# Side-chain preferences of a nanobody against a SAM domain-containing protein

The target is a SAM domain-containing protein from Teleostei.

Target sequence: MGHSCDISRMHCGIFVSKRVSLWSVEDVFEWVKDQFPAHTSMLHTAIIQHAISGRALLRLKDYHLEVLGVESEQQQKEILQDLLLLRVQEEINELSDICSATSAGL

Starting nanobody (VHH), numbered sequentially along the chain: QLQLVESGGGLVQAGGSMRLSCAASGFISGYVMGWHRQAPGKQRELVAKIFLTITFYDDSVKGRFTISRDNTKNTVYLQMNSLKVEDTAVYYCAAQDPGKRRSRTYWGQGTQVTVSS

Predicted complex (target, then binder):
């Protein structure tokens, strides 16, 4: 029995990815914990204090990161790079949903 | 469970070139693939990563290293040119599912790169 779902993760029958724009503050923290383990404590405090949801996460800039306590330019750059990739994946998912809905309408 | 195996490391003189390969046990097209390195006594640091056609490089390797991938072979490469002694490290391949709130990073076991002067 094959596990071919890896070819298209967005279309696997029982596999469902929650959209980043729908992430709660807790969801954001889980992502940050896995993505930046060396900074988990500092970022956890900032995320809770400022109620950073998925929508807010997707809009963070360097000056937001500085206010949130990420003062190192190198750390800000690394975080912004990962946020860019997260935004790109979100756009791909949005386009995929549009294409899937159009195909189903045919 | 995605498994990653690095190869291509070894000894090279400063100014030389080397190509690292990372073979994956499954499809990599939906992952952020990356190379990290860890020099003795230092923390593991990002070298380069690629998602779709988007690439990022650490400033210390920009212009000298090139990350690329072949999705049909489920393999990621790191072409390293103009190598310096400070590039000496264990190089690790990594894969991470983007946009997943509980993202797991898959790591290879690493390959040693030693640059002699």
């Amino acid at each position: 029995m094959g596990h071919s779902c890896d070819i298209s993760r967005m279309h696997c029958g029982i596999f469902v990815s929650k959209r980043v724009s729908l992430w709660s503050v807790e969801d954001v923290f889980e992502w940050v914990k896995d993505q930046f383990p060396a900074h988990t404590s500092m970022l956890h405090t900032a995320i809770i204090q400022h109620a950073i949801s998925g929508r807010a996460l997707l809009r963070l800039k360097d000056y937001h990161l500085e206010v949130l306590g990420v003062e190192s330019e190198q750390q800000q750059k690394e975080i912004l790079q990962d946020l860019l990739l997260l935004r790109v994946q979100e756009e791909i998912n949005e386009l995929s949903d549009i294409c899937s809905a159009t195909s189903a309408g045919l | 469970q995605l498994q990653l195996v690095e190869s291509g490391g070894g000894l090279v003189q400063a100014g030389g070139s080397m190509r690292l390969s990372c073979a994956a046990s499954g499809f990599i097209s939906g992952y952020v693939m990356g190379w990290h390195r860890q020099a003795p006594g230092k923390q593991r640091e990002l070298v380069a990563k690629i998602f779709l056609t988007i690439t990022f490089y650490d400033d210390s390797v920009k212009g000298r290293f090139t990350i690329s991938r072949d999705n049909t072979k489920n393999t990621v490469y790191l072409q390293m040119n103009s190598l310096k002694v400070e590039d000496t490290a264990v190089y690790y391949c990594a894969a991470q599912d983007p946009g997943k709130r509980r993202s797991r990073t898959y790591w290879g076991q690493g390959t040693q790169v030693t640059v002699s002067s």

All structures and effects on binding described here are a prediction model's plausible estimates, and none has been measured.

## Positions across the binding loops

The first variant, S103→A in the binder's CDR3, leaves predicted affinity about the same. The substitution removes a hydroxyl group, but neither version of the nanobody can be placed reliably on the target, so the role of that group is unclear. The starting sequence remains the best design so far.

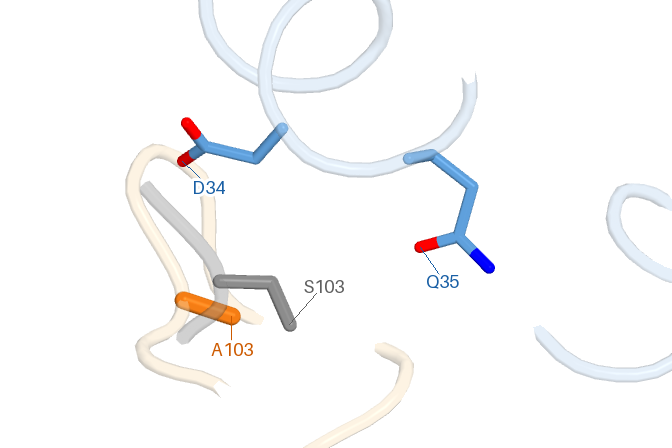
S103→A is shown with target D34 and Q35, with the old side chain in gray, the new one in orange and target residues in blue. Dashes in these pictures mark polar contacts in a single prediction; a bond that most other predictions lack is treated as absent in the text.

G99→D, also in CDR3, is predicted to weaken binding and is set aside. Aspartate adds a negative charge and allows fewer backbone conformations than glycine. With the binding geometry uncertain before and after, neither property can be identified as the cause.

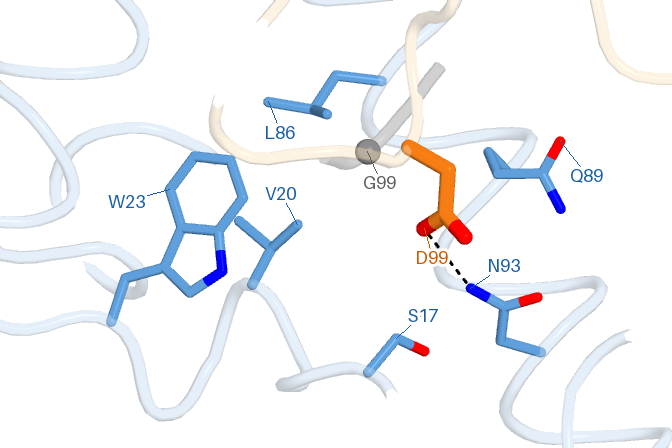
G99→D is shown with target S17, V20, W23, L86, Q89 and N93.

In CDR2, F56→T is computed to be unfavorable, and phenylalanine stays. Exchanging an aromatic ring for a small polar side chain may remove useful hydrophobic surface, although there are no dependable contacts to confirm this.

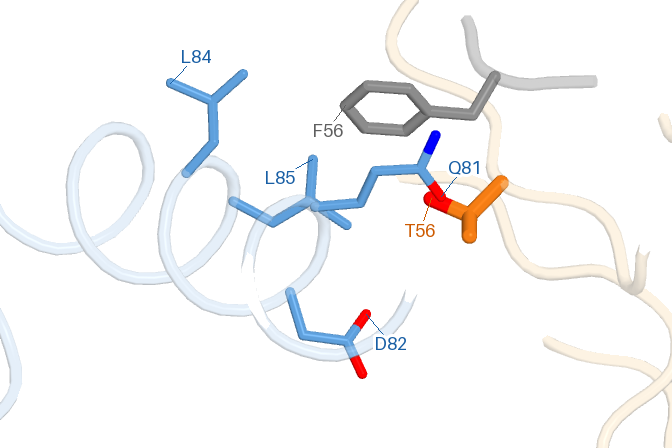
F56→T is shown with target Q81, D82, L84 and L85.

With F27→R in CDR1, predicted affinity is essentially unchanged, and the substitution is not kept. The chemistry shifts considerably, from aromatic to positively charged, yet the nanobody's placement remains unresolved.

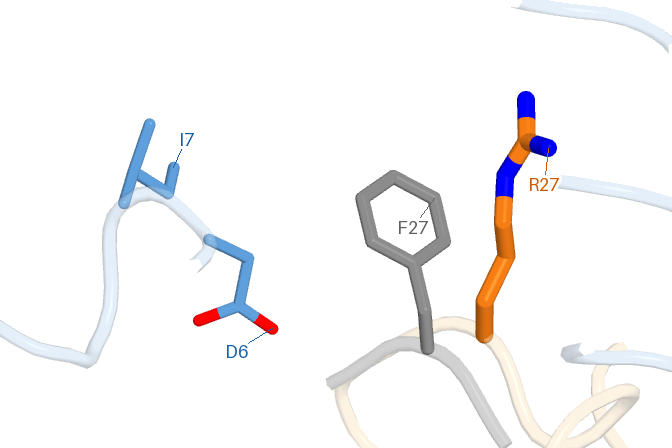
F27→R is shown with target D6 and I7.

## CDR3 and the surface around target W31 and Q35

Q96→R in CDR3 is predicted to strengthen binding. The complex now has a credible arrangement, in which the arginine lies against Q35 on a target helix. Arginine reaches further than glutamine and carries a positive charge, which plausibly suits a surface that includes the acidic target residue D34. This variant becomes the best design so far.

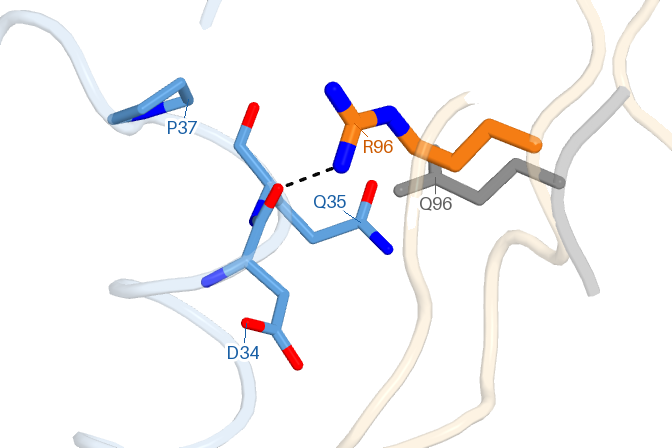
Q96→R is shown with target D34, Q35 and P37.

On that background, K100→T is computed to be neutral and is not adopted. The lysine only grazes target W31 and Q35, and the threonine is similarly peripheral, brushing F15, S17 and W31. Elsewhere, binder P98 gains contact with target Q89, while binder K49 loses a hydrogen bond to target Q81. Neither side chain at position 100 appears to contribute much.

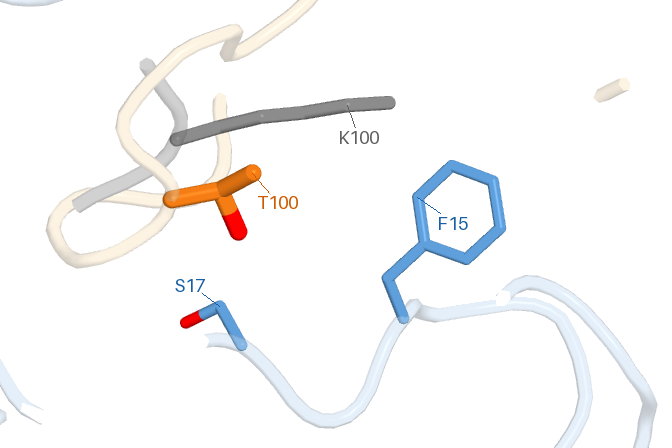
K100→T is shown with target F15 and S17.

## The target helices bearing I92 and D34

Predicted affinity is higher with L52→Y in CDR2. Leucine scarcely reaches target V88 and I92, whereas tyrosine rests against I92, suggesting that the longer aromatic side chain closes a gap over this hydrophobic patch. The rest of the interface also adjusts: binder F51 and P98 gain packing against target Q89, and binder R102 against target E30, while binder K49 loses its hydrogen bond and packing with target Q81. The benefit may therefore extend beyond the ring itself. Y52 is carried forward with R96.

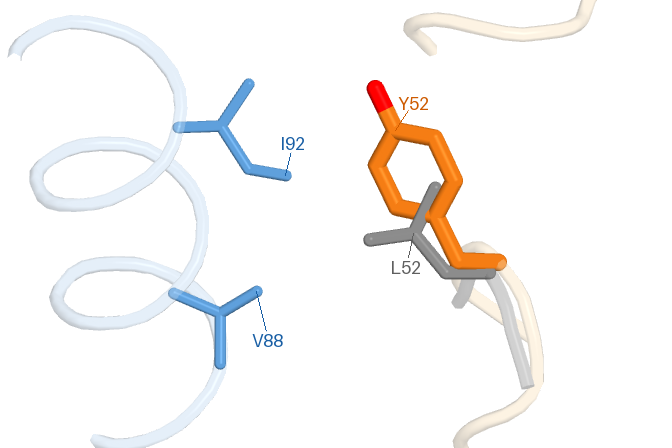
L52→Y is shown with target V88 and I92.

R96→P is predicted to weaken binding greatly. In the best design so far, the arginine packs against target D34 and Q35 and donates a hydrogen bond to the D34 backbone. With proline, the complex is no longer well defined. Proline has neither the reach nor the hydrogen bond donors of arginine, and its ring may also distort the loop, so R96 stays.

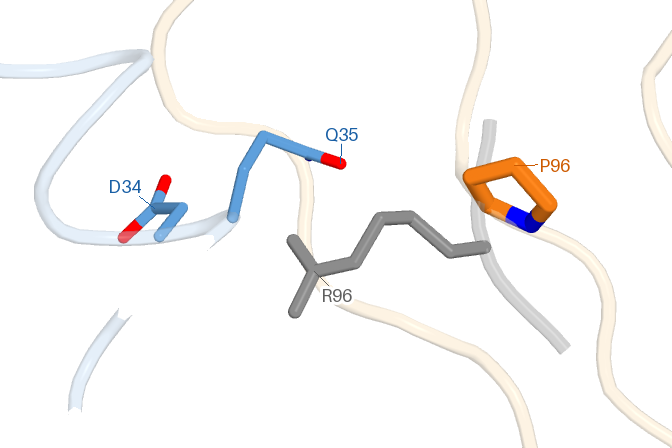
R96→P is shown with target D34 and Q35.

Further along CDR3, S103→H lowers predicted affinity and is dropped. Both residues bond to target D34 through their own backbone, so histidine adds no direct interaction. Binder D97 and G99 gain hydrogen bonds to target Q89, and binder R101 meets target W31, but binder R96 loses its packing against target Q35. The larger side chain may shift the loop at a net cost, despite the new contacts.

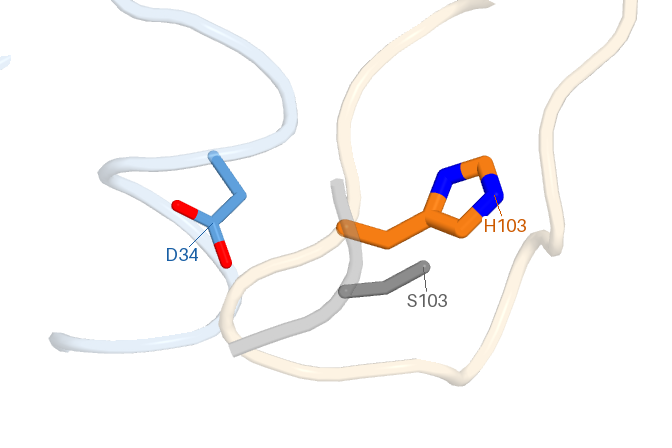
S103→H is shown with target D34.

Y52→A is computed to be strongly unfavorable. Truncation removes the ring that covers target I92, and the nanobody loses its reliable placement. This supports the inference that position 52 needs enough length to reach the helix, and tyrosine is retained.

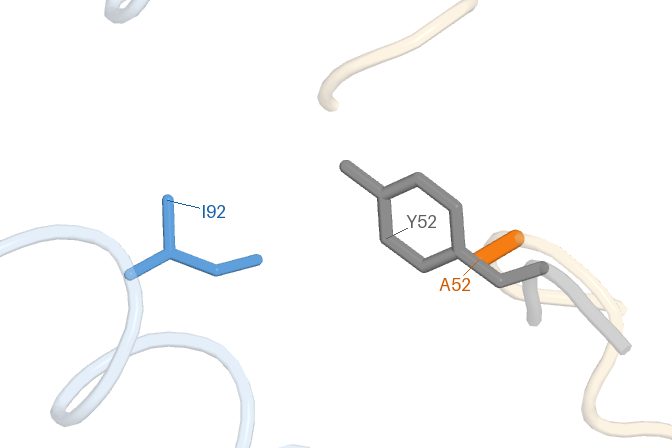
Y52→A is shown with target I92.

Predicted affinity is lower for S103→K than for the best design so far, which keeps its serine. A lysine might seem suited to target D34, but the existing hydrogen bond comes from the binder's backbone, and the variant gives no trustworthy structure in which to look for a salt bridge. Together with the histidine result and the neutral alanine in the starting design, this suggests a preference for a small residue.

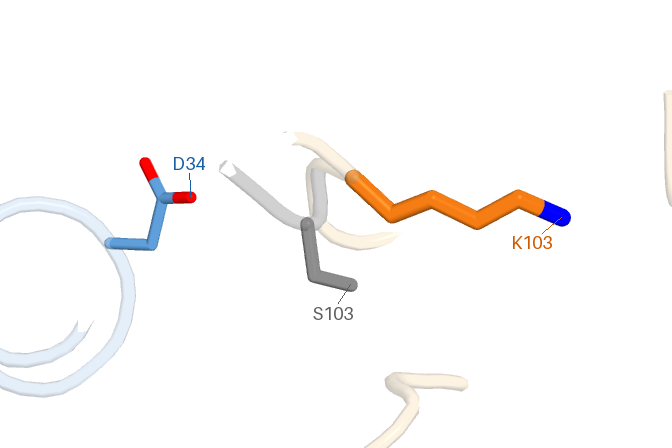
S103→K is shown with target D34.

## The hydrophobic face from target L85 to I92

In CDR1, V32→K sharply reduces predicted affinity and is not kept. Valine makes a nonpolar contact with target L85, while the lysine variant has no clear binding arrangement. A long, charged side chain is probably a poor match for this leucine, since burying a charge without a partner is costly.

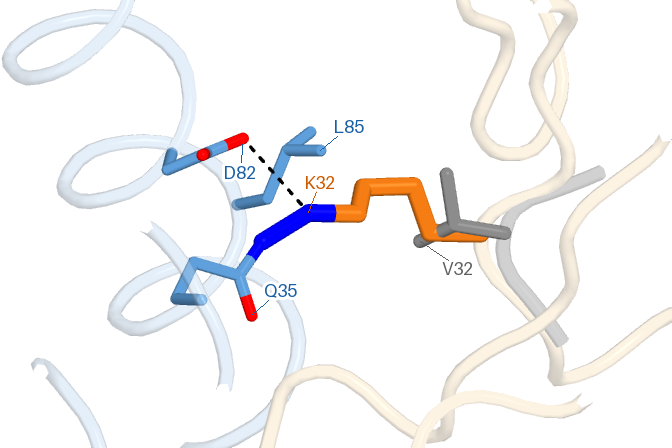
V32→K is shown with target Q35, D82 and L85.

Enlarging a CDR2 ring through Y52→W is predicted to weaken binding. Tryptophan still lies against target I92, but binder R102 loses its packing with target E30. The bulkier ring may alter how the nanobody sits, although the local contact does not explain the result. Tyrosine stays, having outperformed leucine, alanine and tryptophan in the predictions.

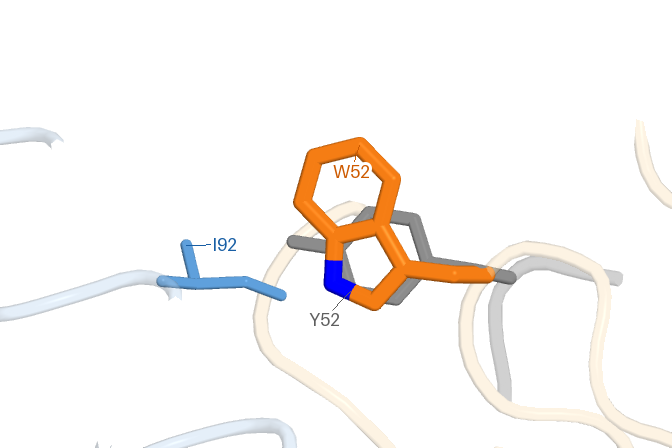
Y52→W is shown with target I92.

F56→S is computed to be highly unfavorable and is discarded. The phenylalanine lies across target Q81 and L85, a helical turn apart, and with serine the binding mode becomes uncertain. Serine is presumably too small and polar to cover that surface.

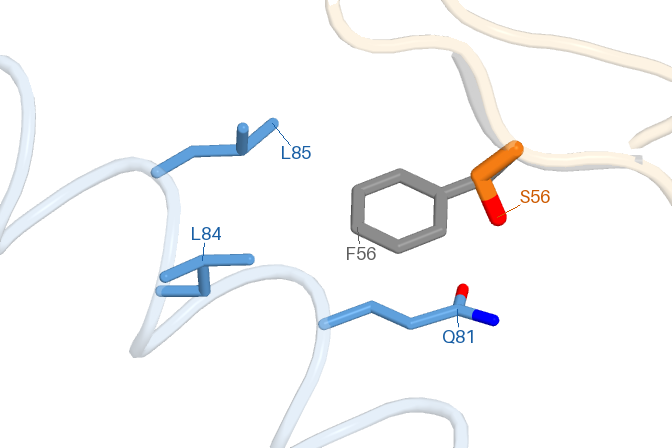
F56→S is overlaid on the earlier design's pose, with target Q81, L84 and L85.

F56→T, now made in the presence of R96 and Y52, gives a much lower predicted affinity. The ring's contacts with target Q81 and L85 again give way to an unresolved complex. Threonine's additional methyl group appears to be no replacement for a broad nonpolar ring, in agreement with the same substitution in the starting design. F56 is kept.

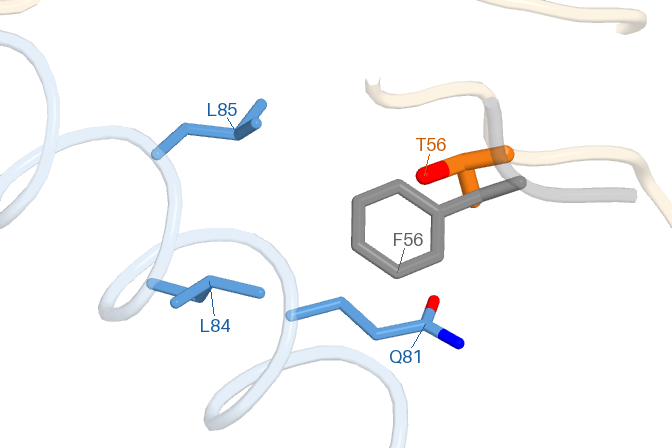
F56→T is shown with target Q81, L84 and L85.

In CDR3, P98→N is predicted to strengthen binding substantially. Proline contacts target Q89 and forms a backbone hydrogen bond with target W31. Asparagine instead packs against target L85 and hydrogen bonds to its backbone. The amide side chain offers polar bonding that proline lacks, and releasing the proline constraint may help the loop settle against the helix. N98 joins R96 and Y52 in the best design so far.

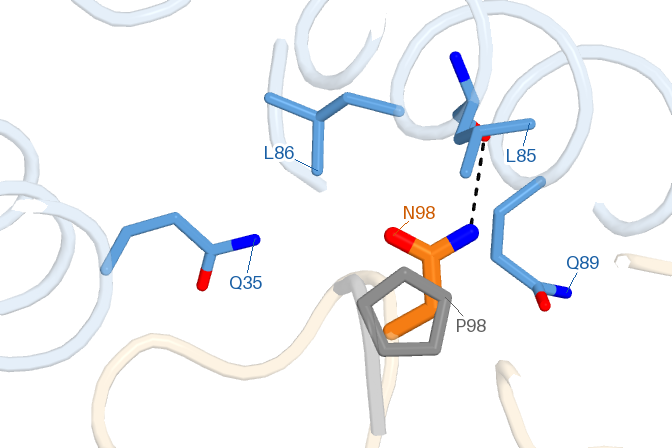
P98→N is shown with target Q35, L85, L86 and Q89.

Against this new background, F51→V in CDR2 causes a large fall in predicted affinity. Phenylalanine spans target L85, V88 and Q89, whereas the valine variant cannot be positioned with confidence. Because valine is also nonpolar, the size and shape of the ring seem to matter beyond hydrophobicity alone. F51 remains.

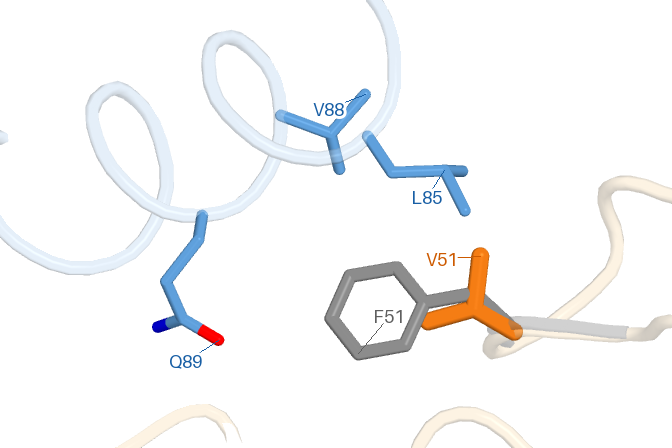
F51→V is overlaid on the earlier design's pose, with target L85, V88 and Q89.

## The target loop around S17

K100→H makes no appreciable difference to predicted binding, and lysine is retained. In this background the lysine lightly touches target S17, W23 and W31, while histidine packs against S17 and forms a hydrogen bond with it. A bond at the edge of an interface may do little more than replace one to water, which would fit the tolerance for threonine here as well.

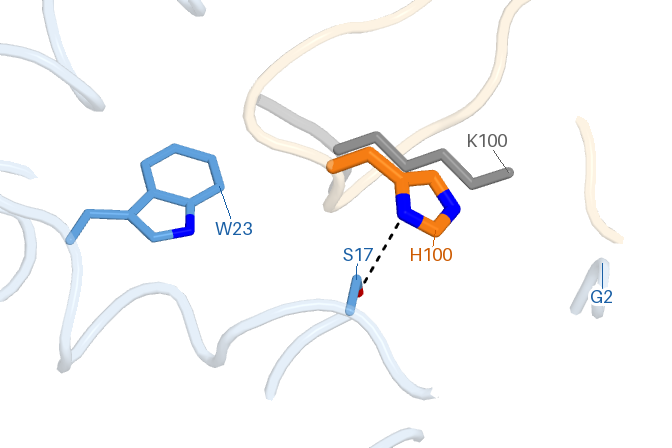
K100→H is shown with target G2, S17 and W23.

## The assembled interface

The best design overall carries L52→Y/Q96→R/P98→N. Its predicted affinity is far higher than that of the starting nanobody, and its interface is modelled with moderate confidence.

Final sequence: QLQLVESGGGLVQAGGSMRLSCAASGFISGYVMGWHRQAPGKQRELVAKIFYTITFYDDSVKGRFTISRDNTKNTVYLQMNSLKVEDTAVYYCAARDNGKRRSRTYWGQGTQVTVSS

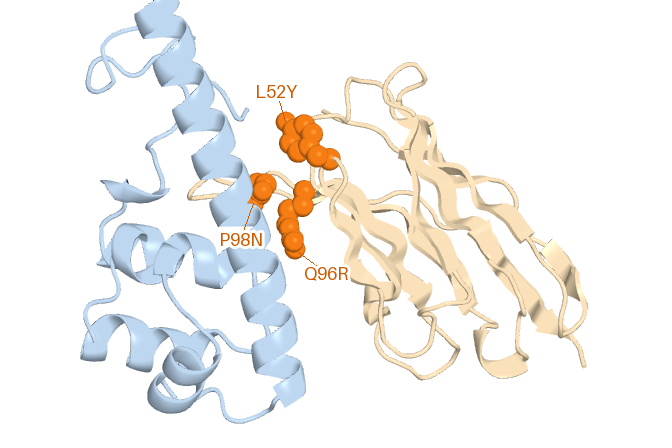
The whole final complex is shown with the target in pale blue, the binder in pale orange and the side chains that differ from the start as orange spheres.

The predictions favor a binder that covers the target's helical face from Q81 to I92 with suitably sized hydrophobic side chains. On the binder, this means phenylalanine at 51 and 56, valine at 32 against target L85, and tyrosine at 52 against target I92. Binder I54 also contacts target L85 and V88, although no variant tests it. Asparagine at 98 complements this packing with a hydrogen bond to the target backbone.

Beside this patch, the models pair positive binder residues with acidic target residues. Arginine is favored at 96, where in the final design it contacts target Q35 and forms a salt bridge with target D82. Further salt bridges, whose contributions are untested, join binder K49 to target D82, binder R101 to target D27, and binder R102 to target E30 and D34. The charges are reversed in the framework, where binder D59 pairs with target K77.

The predictions argue against shrinking the binder's aromatic residues at 51, 52 and 56, enlarging 52 to tryptophan, placing lysine at 32, or using proline at 96 or 98. They prefer a small residue at 103 and, in the starting design, glycine over aspartate at 99. The substitutions tried at 27 and 100 offer no expected gain in binding.